The starting design was a nanobody that sat against a largely hydrophobic patch of helices and loops on succinate dehydrogenase from Paracoccaceae. All structures and binding outcomes described here were predicted computationally rather than measured.

Target sequence: MLRVGIMIGFVALAGCGGGAVQQSAEDVARAAAKTVVNTAVQSQFPALNASMVTDCIIDNASLDEVLLISKDAVTASPTAQTIAMVSDIANRPGTIQCFADKGTALLAK

Starting nanobody: QVQLVESGGGLVQAGGSLRLSCVVSGSISSNSILGWYRQAPGKQRELVAAIGSKGSTDYVDSVKGRFTISKDNAKKTVYLQMNSLKPEDTADYFCNLFIFGPIIRAVWGQGTQVTVSS

Predicted structure:
């Protein structure tokens, strides 16, 4: 006697996708944001290892900031808003500690 | 405002030694990297040696064992001791300072010429 004919094709439709979609979108946004920041650092400070400086900055950014920065990835240059946001993140205690910990590894070779 | 003044360049015979000095004027934060770069005619500027605020050092491979970077915090001076000089070390040598906070800044000196004759 099978009662559970309401076995619930519902579950598969609504609940499961949100987390996976959110994680994938975050990964894409972080990669795009790193591209934006890496380009700016390399342009302004060619004597620095741009990827290493970028990692310190993006690793200390909030998700909202990462998403906003990532929007500039479709343009040739970052907006003034993005430049200001990157400067603010670079001044955070966590970012400053990241720079101090890396030391001379922050220099281009 | 921060300024860098290099001294100690000159003409020297191969196998000889020179000591470069770079005096830092103005205020600097504790989170900084002092370095020496060089540029030979027709070449891009390259890192020679650097020293971080926590004492890390780095050298380009061609100078390891011959050059030593050091600093005197009381005199706000960074030094490059250059021993066993070779004609390939001939270049304009630049002092550089990176300051990592509250904003990232780079400061460059005017350079001092080193010429190594064979």
């Amino acid at each position: 006697m099978l009662r559970v004919g309401i076995m619930i094709g519902f579950v598969a439709l609504a609940g499961c996708g949100g987390g996976a979609v959110q994680q994938s979108a975050e990964d894409v946004a972080r990669a795009a944001a790193k591209t934006v920041v890496n380009t700016a650092v390399q342009s302004q400070f060619p004597a620095l290892n741009a990827s290493m400086v970028t990692d310190c900055i993006i690793d200390n950014a909030s998700l909202d900031e990462v998403l906003l920065i990532s929007k500039d990835a479709v343009t040739a240059s970052p907006t003034a808003q993005t430049i200001a946001m990157v400067s603010d993140i670079a001044n955070r205690p966590g970012t400053i500690q990241c720079f101090a910990d890396k030391g001379t590894a922050l220099l281009a070779k | 405002q921060v300024q860098l003044v290099e001294s100690g360049g000159g003409l020297v015979q191969a196998g000889g030694s020179l000591r470069l000095s770079c005096v830092v004027s103005g205020s600097i934060s504790s989170n900084s990297i002092l370095g020496w770069y060089r540029q030979a005619p027709g070449k891009q500027r390259e890192l020679v040696a650097a020293i971080g605020s926590k004492g890390s050092t780095d050298y380009v491979d061609s100078v390891k064992g011959r050059f030593t970077i050091s600093k005197d915090n009381a005199k706000k001076t960074v030094y490059l001791q250059m021993n066993s000089l070779k004609p390939e070390d001939t270049a304009d040598y630049f002092c550089n300072l990176f300051i990592f906070g509250p904003i990232i800044r780079a400061v460059w000196g005017q350079g001092t010429q080193v010429t190594v004759s064979s």

Residues are numbered sequentially along each chain, not by an antibody scheme, and belong to the nanobody unless marked as the target's. In CDR3, F98, F100, I104 and A106 together covered target F45, A47, L48, F99, L106 and L107. In CDR1, I33 lay against the stretch from target G103 to L107, and N31 hydrogen-bonded to the backbone of target I96. CDR2 was more polar, with S56 hydrogen-bonded to target T104, and K54 and D58 forming salt bridges with target D101 and K109, respectively. Framework residues Y37 and L47 also touched the target.

The first candidate was K54S + F100W. Besides its salt bridge, K54 had touched target A100, while F100 had rested among target L48, F99 and L106. The pair ranked worse than the start, which remained the working design. S54 made no lasting contact, and W100 exchanged target L48 for target I96. The P102 backbone gained a hydrogen bond to target N91, but N31 lost its contacts and S56 lost a hydrogen bond. Either the missing charge or the larger ring could have been responsible.

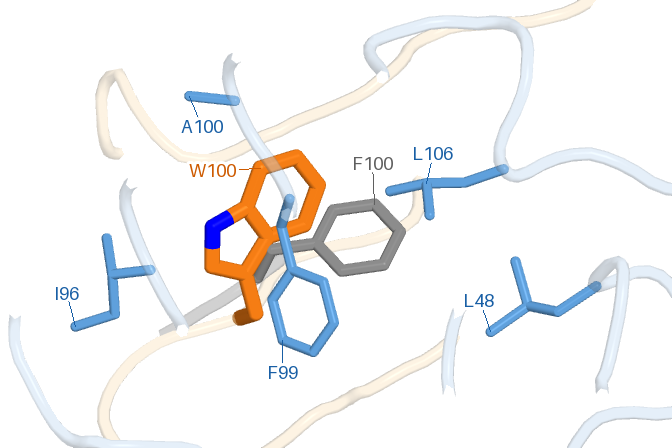
F100W is shown with target L48, I96, F99, A100 and L106, with the old side chain in gray, the new one in orange and target residues in blue. Only one of the repeated predictions is pictured each time, with dashes for its possible hydrogen bonds; the description keeps to bonds found in a majority of the models.

F100W + I104L combined the same tryptophan with a change at I104, which had contacted target F45 and F99. Predicted affinity decreased. W100 again reached target I96, and L104 kept target F45 but traded target F99 for L48. As before, P102 gained its backbone hydrogen bond and N31 lost its contacts. This recurrence suggested that the bulky indole disturbed CDR1, although its effect on the ranking was not isolated.

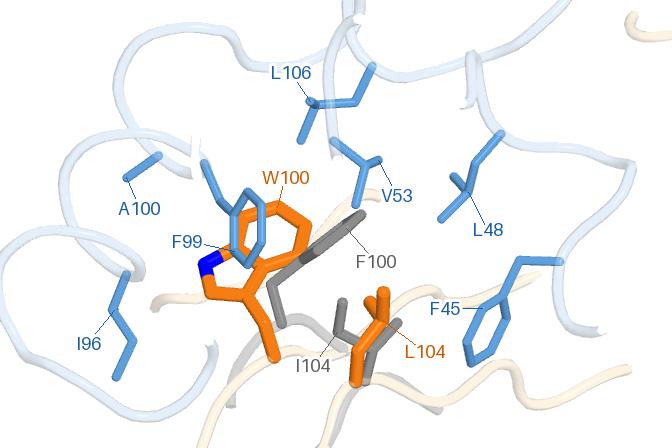
F100W + I104L is shown among target F45, L48, V53, I96, F99, A100 and L106.

I104A reduced the side chain lying against target F45 and F99 to a methyl group. It was predicted to impair binding severely, and the nanobody could not be placed reliably on the target. Alanine was probably too short to cover these aromatic rings.

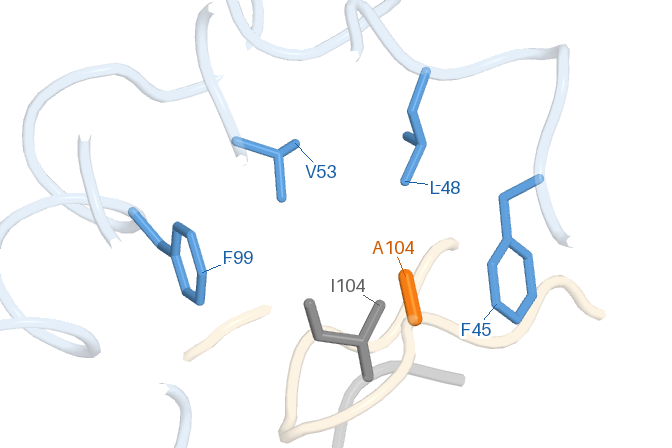
I104A is shown beside target F45, L48, V53 and F99.

In F98L + P102V, the original phenylalanine had contacted target A47, L48 and L107, whereas the proline had only grazed target N91. This candidate ranked far worse and gave no dependable binding pose. Loss of the broad aromatic surface was a plausible cause, but replacing proline could also have altered the shape of CDR3.

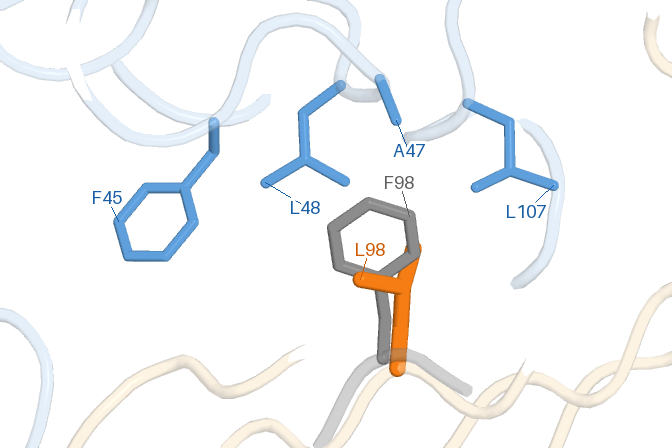
F98L is shown with target F45, A47, L48 and L107.

F100I put a branched aliphatic side chain in place of the ring that met target L48, F99 and L106. Predicted affinity decreased sharply, and the arrangement of the complex became uncertain. Hydrophobic character alone appeared insufficient here, since isoleucine lacks the reach and flat face of phenylalanine.

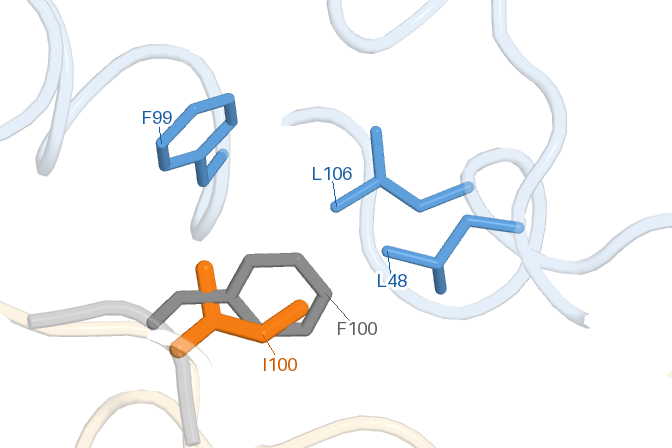
F100I is shown against target L48, F99 and L106.

I33F introduced a ring where isoleucine had fitted against target G103, T104, L106 and L107. The candidate ranked far worse, with no well-defined pose. The site, which lay close to the target backbone, probably could not accommodate a rigid aromatic group.

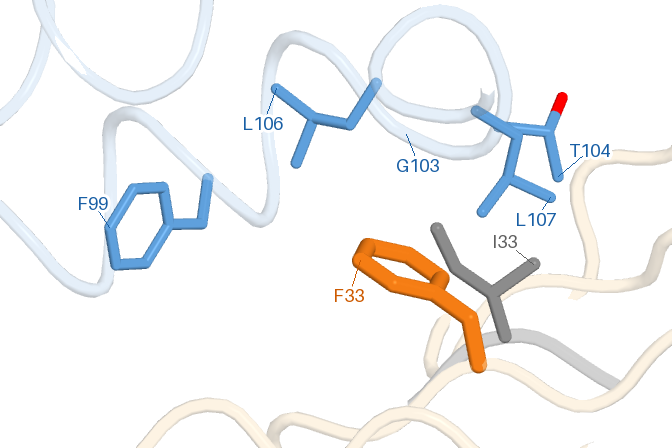
I33F is shown near target F99, G103, T104, L106 and L107.

A50H + A106F enlarged two alanines. A50 had lightly brushed target T104 and L107, and A106 had rested on target F45. Together the substitutions were predicted to impair binding greatly. No reliable complex emerged, so crowding at either position remained only a possible explanation.

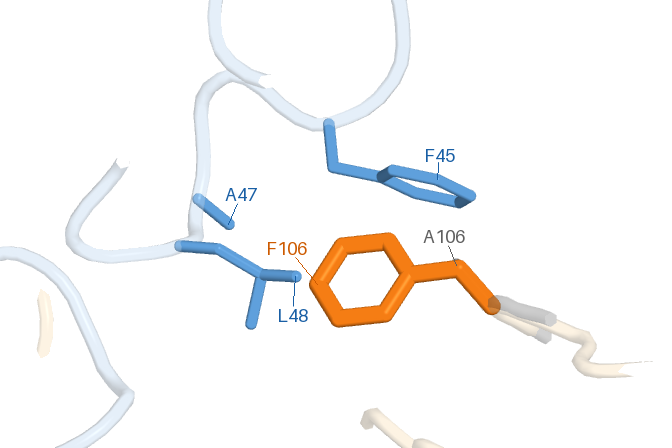
A106F, laid onto the earlier design's pose, is shown with target F45, A47 and L48.

A106E replaced the alanine beside target F45 with a longer, negatively charged residue. It ranked better than the start and became the working design. E106 still lay against target F45 and formed no salt bridge with the target, so its contacts did not explain the gain. Glutamate may have offered its methylene groups to the ring while leaving its charge in solvent.

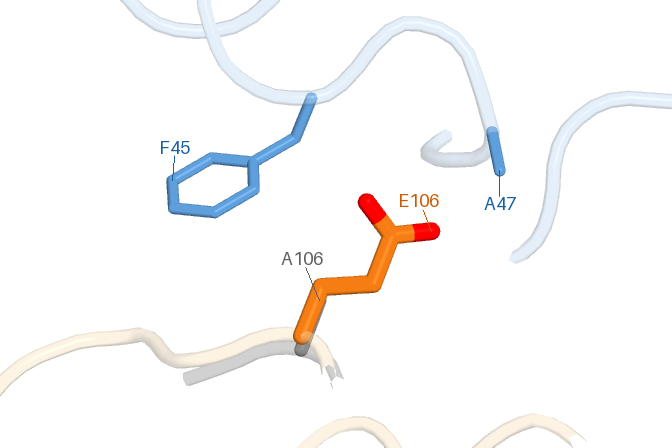
A106E is shown beside target F45 and A47.

With E106 in place, A50V + R105V changed two residues at the margin of the interface, A50 near target T104 and L107 and R105 near target F45. Predicted affinity decreased greatly. V50 pressed against both of its target neighbors, while V105 had no persistent contact. Meanwhile, L47 lost target L107, K54 lost target A100, and S56 lost its hydrogen bond to the backbone of target T104. Added bulk at position 50 may have wedged the surfaces apart, though removing the arginine could also have mattered.

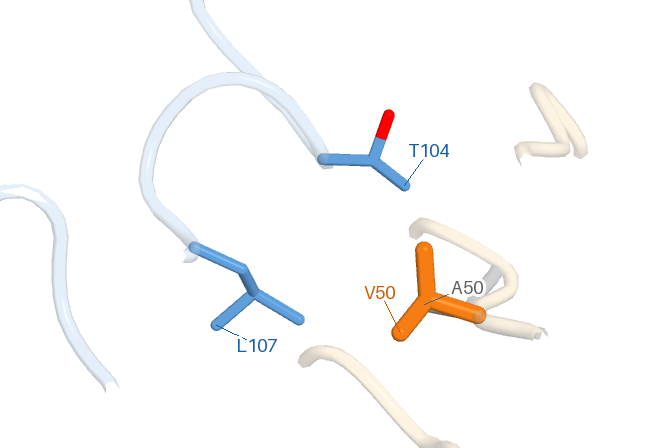
A50V is shown with target T104 and L107.

The next candidate was F98I + P102N. In the working design, F98 spanned target F45, A47, L48 and L107, and the P102 backbone hydrogen-bonded to target N91. The pair ranked worse. N102 preserved the hydrogen bond, but I98 reached only target L48, and I33 lost target L106. The reduced packing pointed to the missing ring, without excluding an effect of N102.

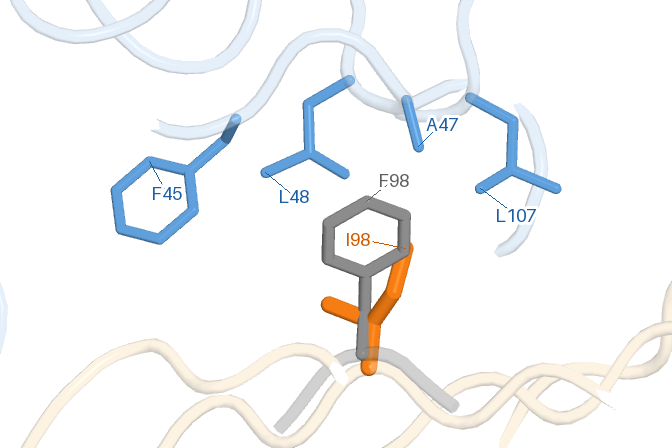
F98I is shown among target F45, A47, L48 and L107.

I104L, now on its own, moved the branch point of the side chain that touched target F45 and F99. It was predicted to impair binding. L104 contacted target F45 and L48 but no longer target F99, while N31 gained packing against target I96. Because the two isomers are similar in size and hydrophobicity, shape was the likely difference.

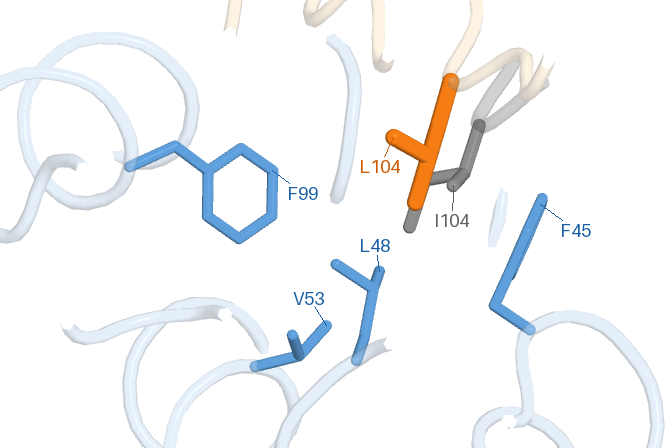
I104L is shown with target F45, L48, V53 and F99.

I33Y placed a phenolic ring at the position contacting target G103, T104, L106 and L107. Predicted affinity decreased steeply, and no trustworthy pose was found. The resemblance to I33F supported the inference that aromatic side chains fitted poorly here, with or without a hydroxyl group.

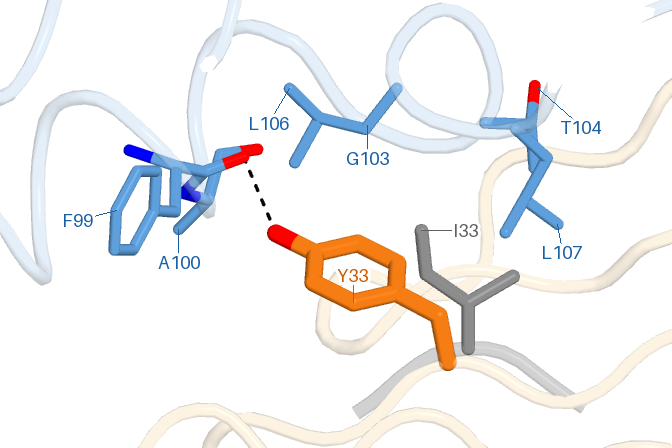
I33Y is shown near target F99, A100, G103, T104, L106 and L107.

G52N + P102F altered a glycine that skimmed target T104 and the proline whose backbone bonded to target N91. It ranked worse than the working design. N52 made only glancing contact with target G103 and T104, while F102 kept the hydrogen bond and also leaned on target N91. Elsewhere, N31 lost its hydrogen bond, I33 lost target G103 and K54 lost target A100. The new side chains may have shifted the interface without adding enough in return.

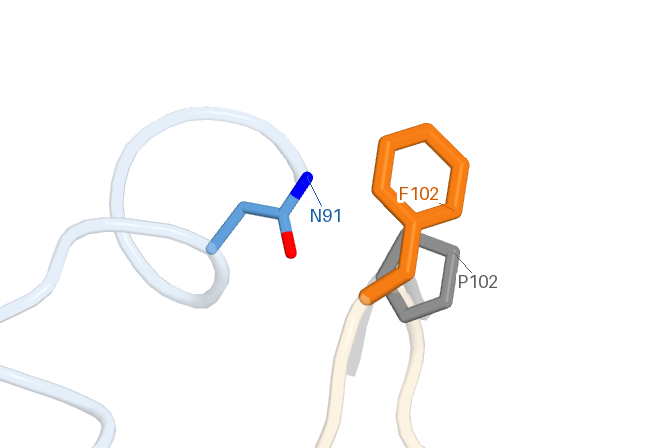
P102F is shown beside target N91.

N31Q + D58N changed two polar residues. N31 had bonded to the backbone of target I96 and touched target A100, and D58 had paired with target K109. The combination was predicted to impair binding. Q31 retained only target A100, and neutral N58 merely brushed target T104. Loss of the hydrogen bond, the salt bridge or both probably accounted for the result.

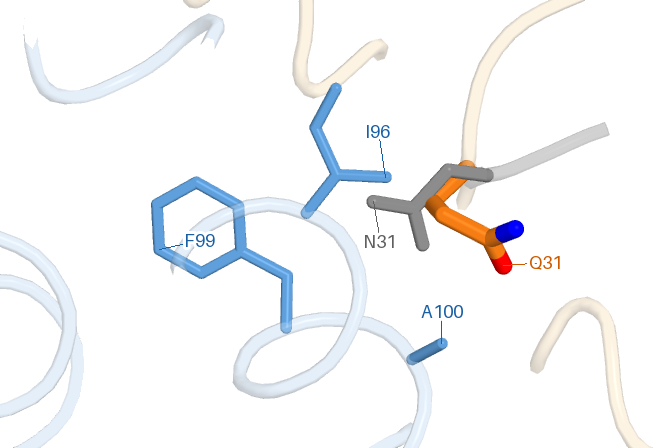
N31Q is shown with target I96, F99 and A100.

P102G + I104F removed the proline ring next to target N91 and enlarged the residue on target F45 and F99. This candidate ranked far worse. G102 kept the backbone hydrogen bond, and F104 added target V53 to the existing contacts, but N31 separated from target I96 and A100. The larger side chain may have gained local packing at the expense of the overall fit, although the two substitutions were not separated.

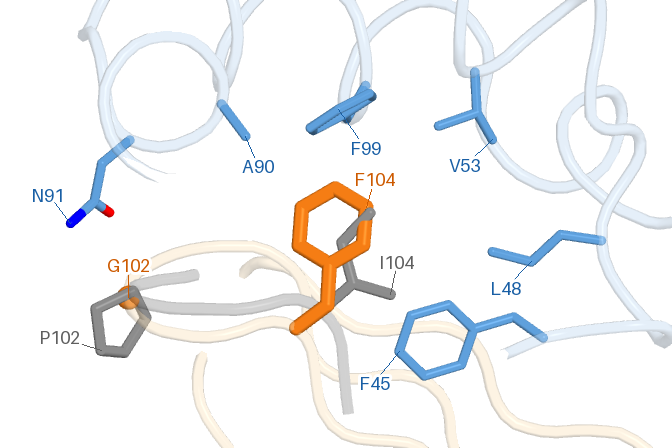
P102G + I104F is shown among target F45, L48, V53, A90, N91 and F99.

G52T + P102G paired the same change beside target N91 with a threonine in place of the glycine that skimmed target T104. Predicted affinity increased, and both substitutions joined A106E in the working design. T52 settled against target G103, G102 kept the backbone hydrogen bond, and D58 gained packing against target T104. N31, I33 and K54 lost the same contacts as with G52N + P102F, so those losses alone did not decide the ranking. Threonine may have filled a small gap, or glycine may have let CDR3 relax, but neither could be credited individually.

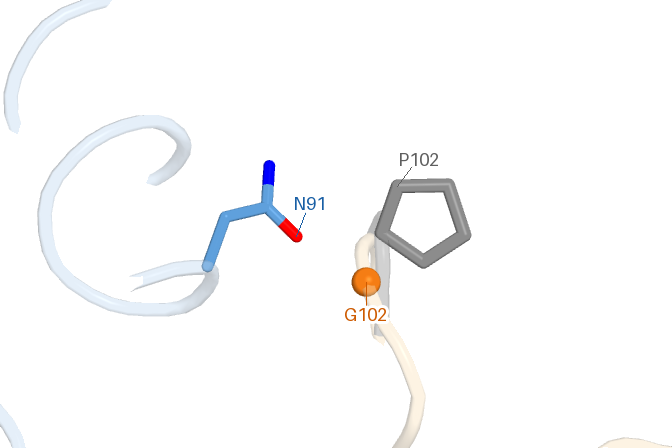
P102G is shown next to target N91.

F100V + I104Q shortened the residue among target L48, F99 and L106 and put a polar amide in place of I104, which now rested on target F45 alone. The pair was predicted to impair binding severely and yielded no credible pose. As the earlier single substitutions at these positions suggested, this hydrophobic patch probably needed substantial nonpolar side chains to cover it.

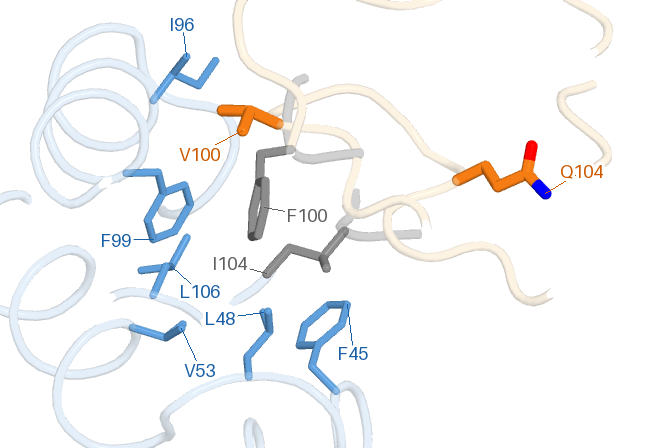
F100V + I104Q is shown with target F45, L48, V53, I96, F99 and L106.

In I33M + E106N, the isoleucine had contacted target T104, L106 and L107, and the glutamate had lain against target F45. The candidate ranked far worse. M33 kept the isoleucine's partners and added target G103, whereas N106 left target F45 and only grazed target A47 and L48. F98 also lost target F45. Uncovering that ring may have been costly, as may confining a flexible methionine.

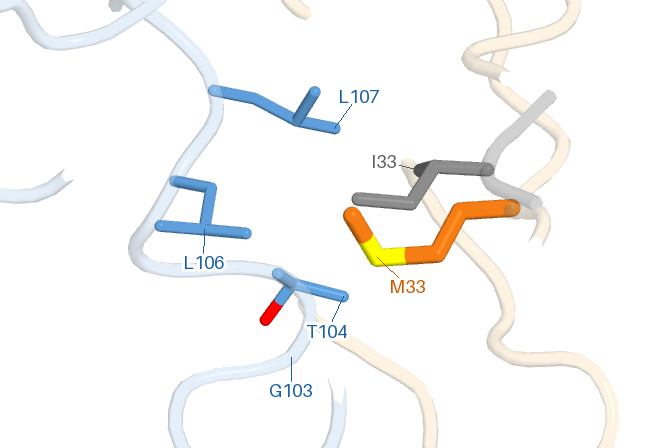
I33M is shown against target G103, T104, L106 and L107.

D58N alone neutralized the residue that touched target T104 and formed the salt bridge with target K109. Predicted affinity decreased. N58 stayed against target T104, but the salt bridge was gone. Since asparagine is nearly the same size as aspartate, the negative charge was most likely what mattered.

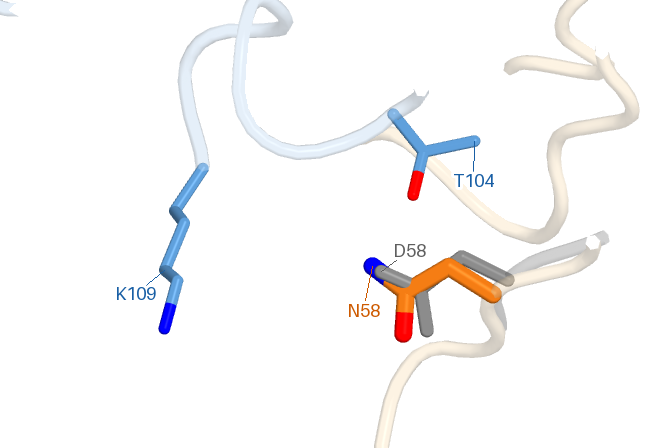
D58N is shown with target T104 and K109.

The best design overall carried G52T + P102G + A106E. It ranked far better than the starting nanobody, and its interface was predicted with confidence.

Final nanobody: QVQLVESGGGLVQAGGSLRLSCVVSGSISSNSILGWYRQAPGKQRELVAAITSKGSTDYVDSVKGRFTISKDNAKKTVYLQMNSLKPEDTADYFCNLFIFGGIIREVWGQGTQVTVSS

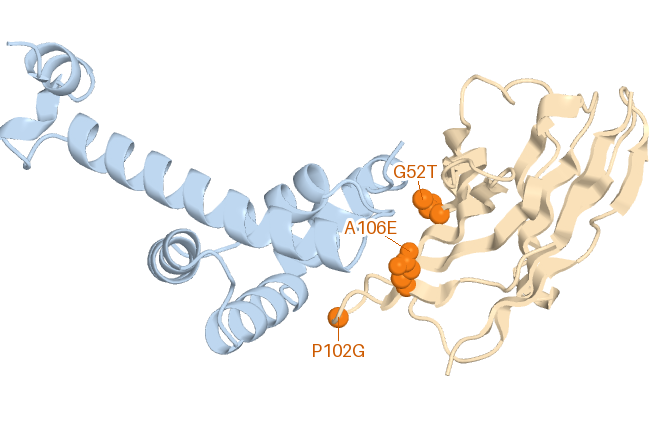
The whole final complex is shown with the target in pale blue, the nanobody in pale orange and the side chains that differ from the start as orange spheres.

Taken together, the predictions favored a closely fitted hydrophobic core. This meant phenylalanine at position 98 against target F45, A47, L48 and L107, phenylalanine at 100 against target L48, F99 and L106, isoleucine at 104 on target F45, and isoleucine at 33 along target T104, L106 and L107. Single substitutions supported the choices at 33, 100 and 104, whereas the evidence at 98 came only from pairs. Around this core, the predictions favored a negative charge at 58 facing target K109 and glutamate at 106 beside target F45. Threonine at 52, against target G103, was favored jointly with glycine at 102, where the hydrogen bond to target N91 required only the backbone.

The changes to avoid, as predicted, were aromatic rings at 33, a smaller aliphatic residue at 100, a shortened or differently branched side chain at 104, and loss of the charge at 58. Larger residues at 50, tryptophan at 100 and phenylalanine at 104 or 106 also appeared only in candidates that ranked worse, though always alongside another substitution. On this target, side-chain shape and well-placed charge seemed to matter more to predicted affinity than added hydrophobic bulk.